A minibinder against a PqqD family protein

The target is a PqqD family protein from an unclassified member of the Bacteroidota, and the sequence used may be a single domain of it. The binding site runs across several strands, their connecting loops and the neighboring helices.

Target sequence: MKSDYLNNDVIQRNPKLLSSQIDGETIMMNMHDGNYYGLNEIASRIWEVIEKPVEFNQLVETLLSEFDVEQETCTKDVSLFLKQLEQKKLIIVTNQNG

Starting binder, 77 residues: QPPFSEAIGIRKVRNVRRRIRIARRWLENGAPNYEMSEDDIRLLRRHLRRFEERLANGEEDEEEEEYENVYSRKRQQ

This is the structural model for those sequences.
Amino acid sequence: MKSDYLNNDVIQRNPKLLSSQIDGETIMMNMHDGNYYGLNEIASRIWEVIEKPVEFNQLVETLLSEFDVEQETCTKDVSLFLKQLEQKKLIIVTNQNG
Amino acid sequence: QPPFSEAIGIRKVRNVRRRIRIARRWLENGAPNYEMSEDDIRLLRRHLRRFEERLANGEEDEEEEEYENVYSRKRQQ
Repeated sequence: MKSDYLNNDVIQRNPKLLSSQIDGETIMMNMHDGNYYGLNEIASRIWEVIEKPVEFNQLVETLLSEFDVEQETCTKDVSLFLKQLEQKKLIIVTNQNG
Repeated sequence: QPPFSEAIGIRKVRNVRRRIRIARRWLENGAPNYEMSEDDIRLLRRHLRRFEERLANGEEDEEEEEYENVYSRKRQQ
């Protein structure tokens, strides 16, 4: 299992899914299999920040500016969450270094 | 309000009536920052018909799942 994202890894939404803010929750649907997912408060904010492709470090810095959380905790939690999204094919991660 | 780690979670949405309502809303109004192609619309309509058929055939709504957040996952290890 991938343990860490690199600071310059680019995080972007899978372009083949629908999402909307519904009833205070972000709801996403994978168009291929019809599975729906819901995101809670900060997961929803992460989804909003990656509306356009962003580098991993930019995502973390954005969250640190918005939430009262230590950098190490934010980095770990965001990394674990992004792994869940990647495993469910909800995001695409592009490594900038070959 | 929950700590940062507990507020980063994902869950599967299983309630069929809710999925139908959401699909209909997307077909009527679209989704923010996403323009559905004709193929996307056909796929969404196909899924909607399947959900509606399952409901009409008497399938019950399922309970909503709890969020799987990063905190809960670490505690299981």

None of these binders has been made or assayed, and all structures and outcomes are computed. Each mutant carries several swaps and is compared with the reference, the best design so far.

The first mutant changes Ala7 to Arg, Lys12 to Met, His47 to Tyr and Arg73 to Val. Ala7 pairs with the backbone of target Ile42 and Ala43, Lys12 hydrogen-bonds to target Asn35, His47 lies against target Met29 and Gly34, and Arg73 grazes target Gln84. The set is predicted to be beneficial and becomes the reference. Arg7 forms a salt bridge with target Glu41, Met12 reaches target Tyr37, and Tyr47 hydrogen-bonds to the backbone of target Met31, His32 and Gly34. Charge pairing and a closer aromatic fit may both contribute.

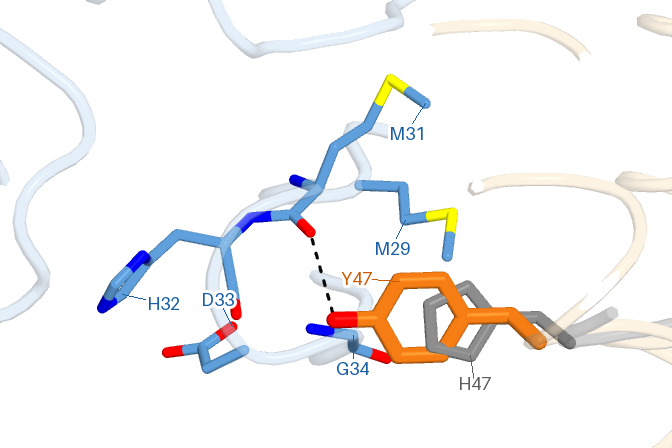
His47 to Tyr beside target Met29 and Met31 through Gly34, with the old side chain gray, the new one orange and target residues blue. Throughout, dashed lines are the polar contacts of just the one model drawn; the text counts only contacts that most of the models share.

Next come Arg7 to Met, Arg11 to Glu, Arg19 to Leu and Lys74 to Arg. Arg7, Arg11 and Lys74 pair with target Glu41, Glu25 and Asp77 respectively, while Arg19 rests on target Tyr36. Predicted affinity falls sharply. Arg74 keeps its salt bridge, but Met7 cannot form one, and Glu11 places a negative charge beside target Glu25, a likely source of repulsion.

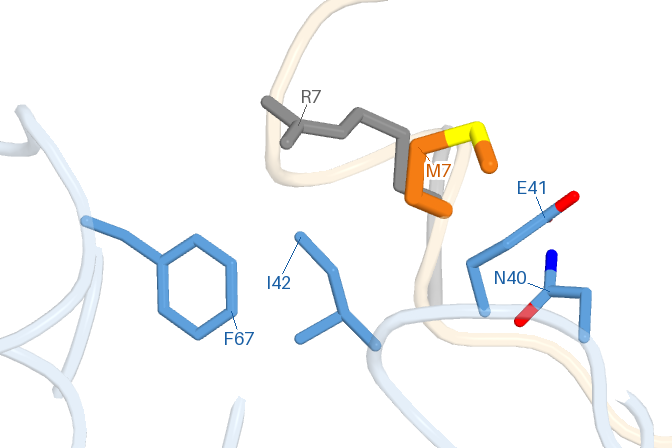
Arg7 to Met near target Asn40, Glu41 and Ile42.

Another mutant swaps Arg19 to Lys, Ile22 to Leu, Tyr67 to Gln and Glu68 to Thr. The first two positions touch target Tyr36, while Tyr67 hydrogen-bonds to target Glu25 and Glu68 to target Gln84. It is expected to be a weaker binder. Lys19 and Leu22 preserve their contacts, so the cost more probably lies in the other swaps, which give up both hydrogen bonds and the packing on target Leu39.

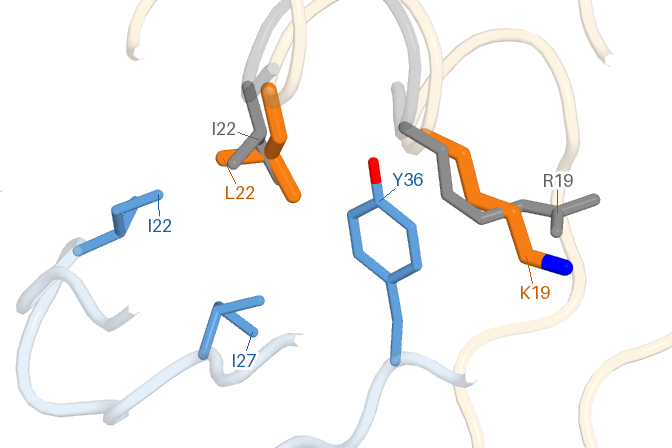
Ile22 to Leu and Arg19 to Lys, with target Ile22, Ile27 and Tyr36.

Ser5 to Asp, Pro32 to Met, Tyr34 to Trp and Val70 to Ile follow. Ser5 brushes target Asp77, Pro32 touches target Ser20, Tyr34 meets target Leu18, and Val70 sits on target Asp77, Leu80 and Phe81. The modelled interface deteriorates. The larger Trp34 and Ile70 find no new partners, Asp5 and Met32 make no lasting contact, and Arg7 loses its salt bridge. Asp5 may be repelled by target Asp77.

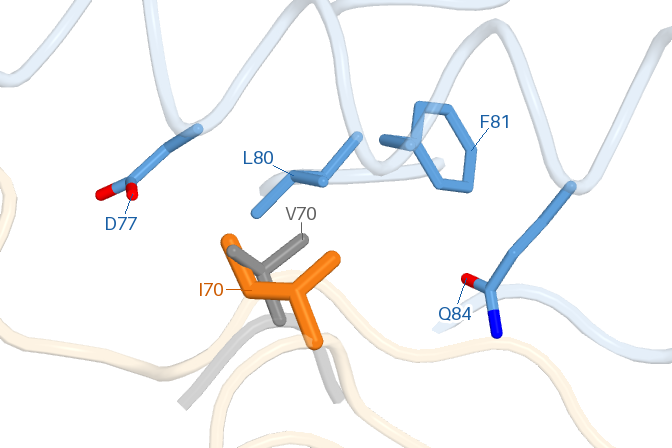
Val70 to Ile among target Asp77, Leu80, Phe81 and Gln84.

Ring-bearing residues are replaced in Phe4 to Lys, Trp26 to His, Tyr47 to Val and Phe51 to Asn. Phe4 nestles among target Ile42, Phe67, Val69, Cys74 and Asp77, while the others cover the surface around target Met29 and Tyr36. By the model, this mutant is much less likely to bind. Lys4 and Asn51 disengage, His26 retains only target Leu18 and Ser20, and Val47 cannot make the tyrosine's hydrogen bonds. Lost nonpolar burial is the probable cause.

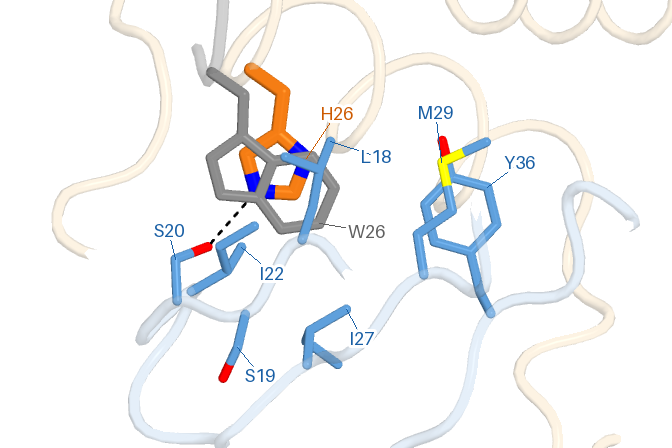
Trp26 to His, with target Leu18, Ser19, Ser20, Ile22, Ile27, Met29 and Tyr36.

The next swaps are Val13 to Ile, Ala23 to Thr and Glu63 to Gln. Val13 lies on target Tyr36 and Tyr37, Ala23 skims target Tyr36, and Glu63 has no regular partner. The combination is predicted to be neutral, and the reference stands. Ile13 reaches target Ile27 and Thr23 hydrogen-bonds to target Tyr36, but Arg19 loses its own bond to that tyrosine, perhaps cancelling the gains.

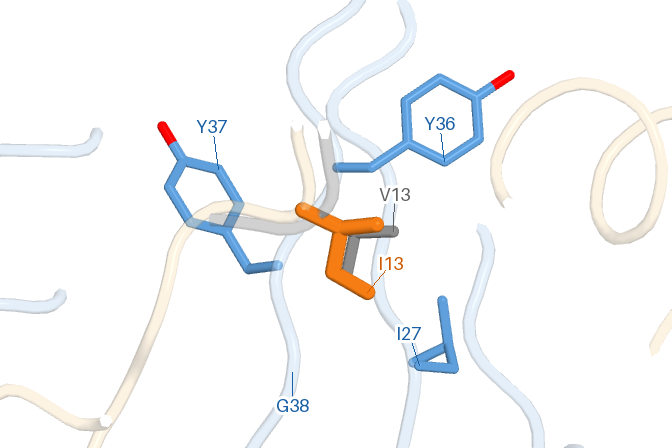
Val13 to Ile beside target Ile27, Tyr36, Tyr37 and Gly38.

Val13 to Ile is then combined with Ala31 to Ile and Asn69 to Thr. Ala31 only skirts target Leu18, Ser19 and Ser20, and Asn69 holds no contact. Predicted affinity rises, and these swaps enter the reference. Ile13 again reaches target Ile27, Ile31 settles on target Leu18, and Trp26 shifts from target Tyr36 toward target Ile22 and Ile27. Fuller hydrophobic packing is a plausible reason, though Ile13 also occurs in the neutral mutant and cannot take sole credit.

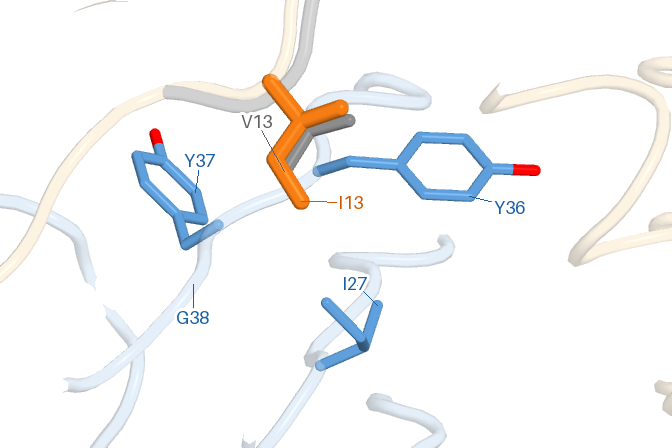
Val13 to Ile, with target Ile27 and Tyr36 through Gly38.

Arg7 to Gln, Ile10 to Tyr and Ile31 to Trp alter the partner of target Glu41, a strand residue lying on target Tyr37, Leu39 and Lys88, and the new contact with target Leu18. The set is predicted to be deleterious. Gln7 forms no salt bridge, and Trp31 gains no partner. Tyr10 hydrogen-bonds to target Lys88 but leaves target Tyr37 and Leu39, suggesting that the ring fits less well than a branched chain.

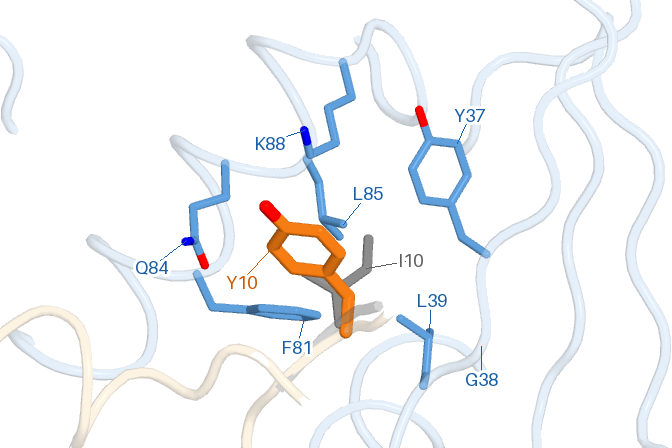
Ile10 to Tyr among target Tyr37, Leu39, Phe81, Gln84 and Lys88.

A further mutant carries Arg7 to Pro, Arg25 to Lys, Phe51 to Arg and Lys74 to Arg. The basic residues pair with target Glu41, Asp23 and Asp77 respectively, and Phe51 touches target Tyr36. A far weaker binder is expected. All these contacts vanish, even where the charge is conserved. Proline also lacks an amide hydrogen, which probably explains the lost backbone bond to target Ile42.

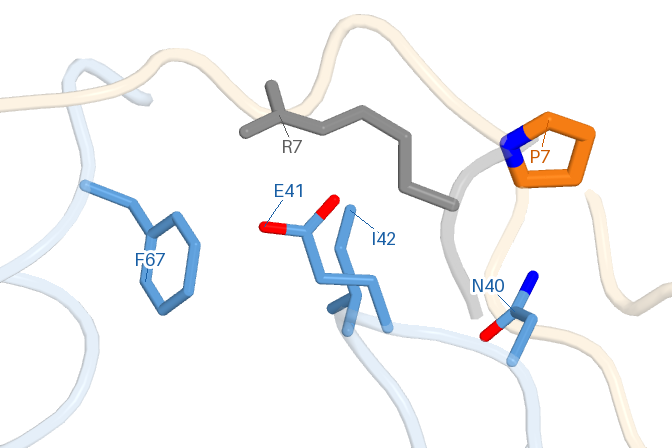
Arg7 to Pro near target Asn40, Glu41, Ile42 and Phe67.

Phe4 to His, Arg11 to Gln, Arg19 to Ala and Lys74 to Gln involve the pocket by target Phe67 and the contacts with target Glu25, Tyr36 and Asp77. The modelled interface deteriorates badly. Ala19 still touches target Tyr36, but His4 and Gln74 let go, and Gln11 offers target Glu25 only a hydrogen bond. The pocket apparently suits polar histidine no better than lysine.

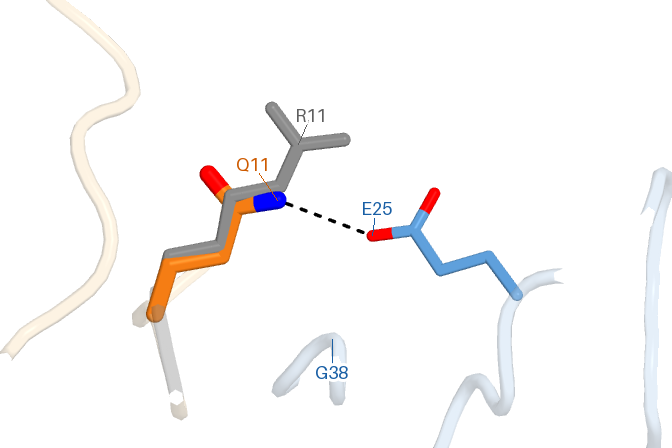
Arg11 to Gln, with target Glu25 and Gly38.

Leu44 to Tyr, Val73 to Tyr and Lys74 to Tyr come next. Leu44 touches target Met29, Val73 grazes target Gln84, and Lys74 pairs with target Asp77. The swaps are predicted to be strongly deleterious. Yet Tyr44 hydrogen-bonds to target Tyr36, Tyr73 meets target Leu80, and Tyr74 hydrogen-bonds to target Asp77. The lost salt bridge may matter, but the contacts do not explain so large a drop.

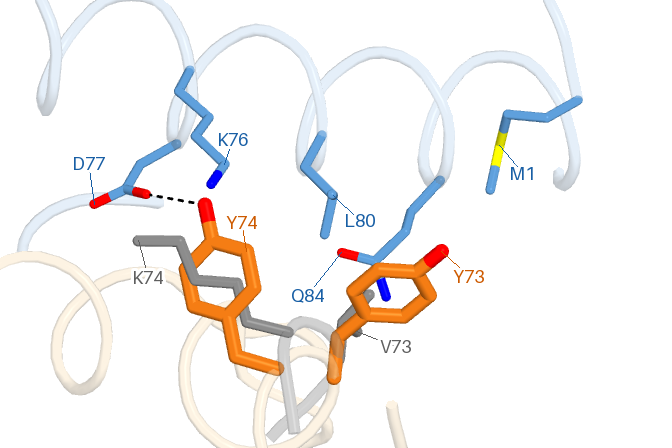
Lys74 to Tyr and Val73 to Tyr near target Lys76, Asp77, Leu80 and Gln84.

In Ser5 to Lys, Met12 to Leu, Tyr34 to Ile and Asp40 to Tyr, the outgoing Met12 lies on target Asn35 and Tyr37, Tyr34 touches target Leu18, and the others are peripheral. Predicted affinity falls. Leu12 keeps its partners and Tyr40 gains some, but Ile34 leaves target Leu18 and Lys74 parts from target Asp77. These losses seem to outweigh the added packing.

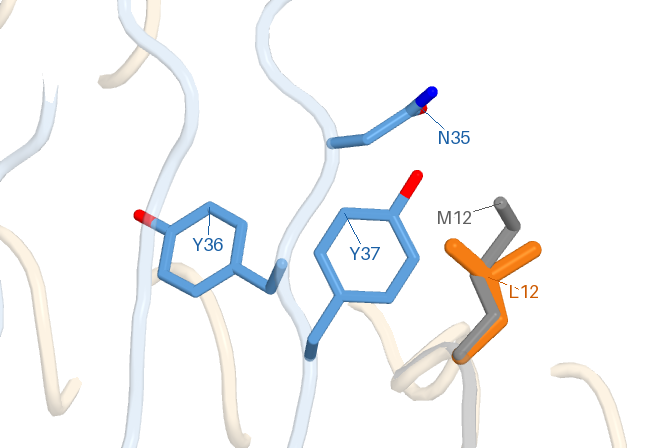
Met12 to Leu beside target Asn35, Tyr36 and Tyr37.

Arg7 to Gln returns with Arg19 to His, Leu43 to Tyr and Tyr47 to Lys. The arginines contact target Glu41 and Tyr36, while Leu43 and Tyr47 cover target Met31. The model rates this mutant less likely to bind. Tyr43 takes over some contacts of the old Tyr47, but Lys47 leaves the target's methionines and the salt bridge to target Glu41 is gone, so compensation appears incomplete.

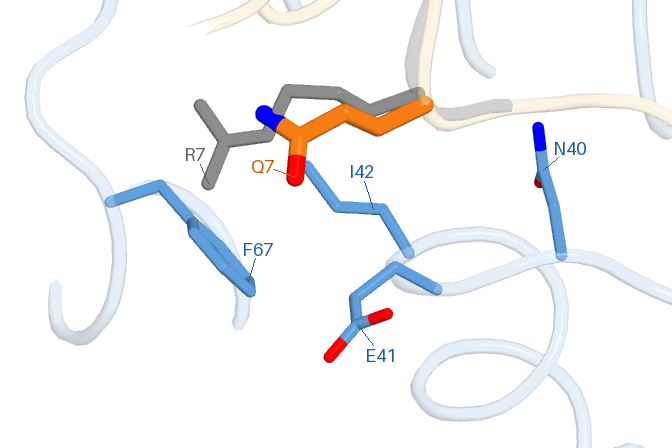
Arg7 to Gln near target Asn40, Glu41 and Ile42.

Arg7 to Gln is also joined by Gly9 to Asn and Arg11 to Leu. Gly9 pairs with the backbone of target Asn40, between the arginines that engage target Glu41 and Glu25. The result is expected to be a weaker binder. Asn9 and Leu11 maintain the strand pairing, but both salt bridges disappear, as does that of Lys74, suggesting that backbone bonds cannot replace charge complementarity.

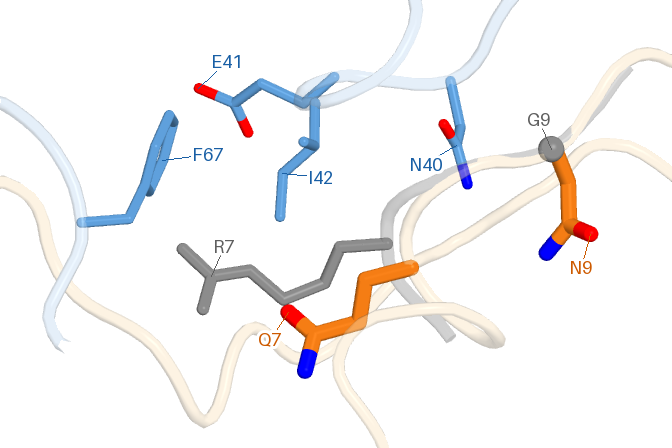
Arg7 to Gln and Gly9 to Asn, with target Asn40, Glu41, Ile42 and Phe67.

Ile8 to Trp, Gly9 to Trp and Met12 to His affect the same stretch. Ile8 fits against target Ile42, Ala43 and Phe81, Gly9 adjoins target Asn40, and Met12 lies on target Tyr37. Predicted affinity falls steeply. His12 and Trp9 stay in contact, but Trp8 leaves the hydrophobic site and Arg7 loses its bonds to target Glu41 and Ile42. The indole rings are probably too bulky here.

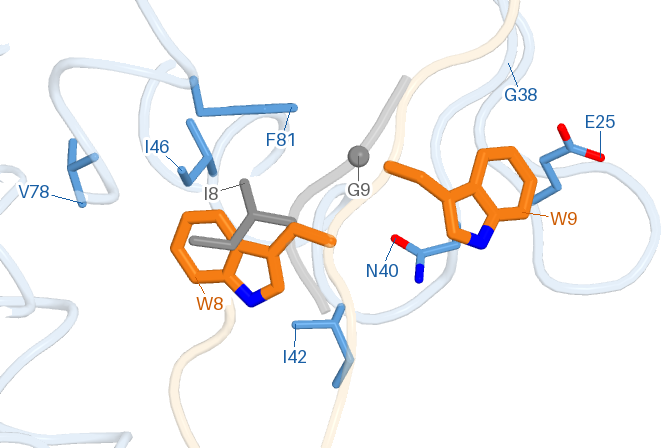
Gly9 to Trp and Ile8 to Trp near target Asn40, Ile42, Ile46 and Phe81.

Ile8 to Pro is combined with Arg19 to His, Leu43 to Tyr and Phe51 to Tyr. Ile8 occupies the site by target Phe81, Leu43 touches target Met31, and the others meet target Tyr36. The modelled interface deteriorates markedly. Pro8 and Tyr43 gain partners, but Tyr51 disengages, His19 lacks the arginine's hydrogen bond, and Phe4 loses target Cys74 and Asp77. Proline may distort the binder's N-terminal loop.

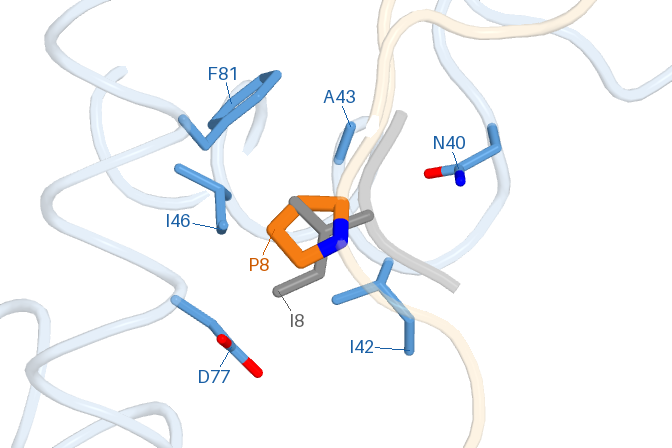
Ile8 to Pro among target Asn40, Ile42, Ala43, Ile46, Asp77 and Phe81.

The best design overall carries Ala7 to Arg, Lys12 to Met, Val13 to Ile, Ala31 to Ile, His47 to Tyr, Asn69 to Thr and Arg73 to Val. Its interface is modelled with confidence, and it is expected to be a much stronger binder than the starting design.

Final sequence: QPPFSERIGIRMIRNVRRRIRIARRWLENGIPNYEMSEDDIRLLRRYLRRFEERLANGEEDEEEEEYETVYSVKRQQ

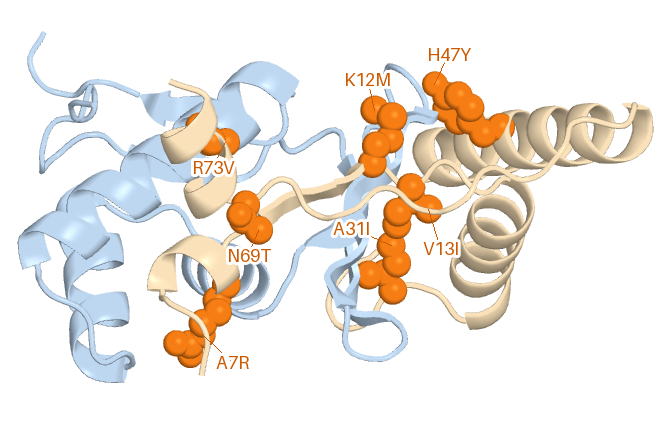
The final complex, with the target pale blue, the binder pale orange and side chains that differ from the start as orange spheres.

No swap is examined alone, so the preferences are inferred from combinations. The predictions favor a binder whose residues 7 to 13 pair with the target backbone between Tyr36 and Ile42, with Phe4, Ile8 and Ile10 filling nearby hydrophobic sites. They favor binder Arg7, Arg11, Arg25 and Lys74 opposite target Glu41, Glu25, Asp23 and Asp77. On the target's strands, they favor branched nonpolar residues at binder positions 13 and 31 and aromatics at 26, 34 and 51, with Tyr47 and Tyr67 supplying both packing and hydrogen bonds. They disfavor polar residues at binder position 4, an acid facing target Glu25, proline at 7 or 8, tryptophans at 8 and 9, and extra bulk gained at the expense of a salt bridge.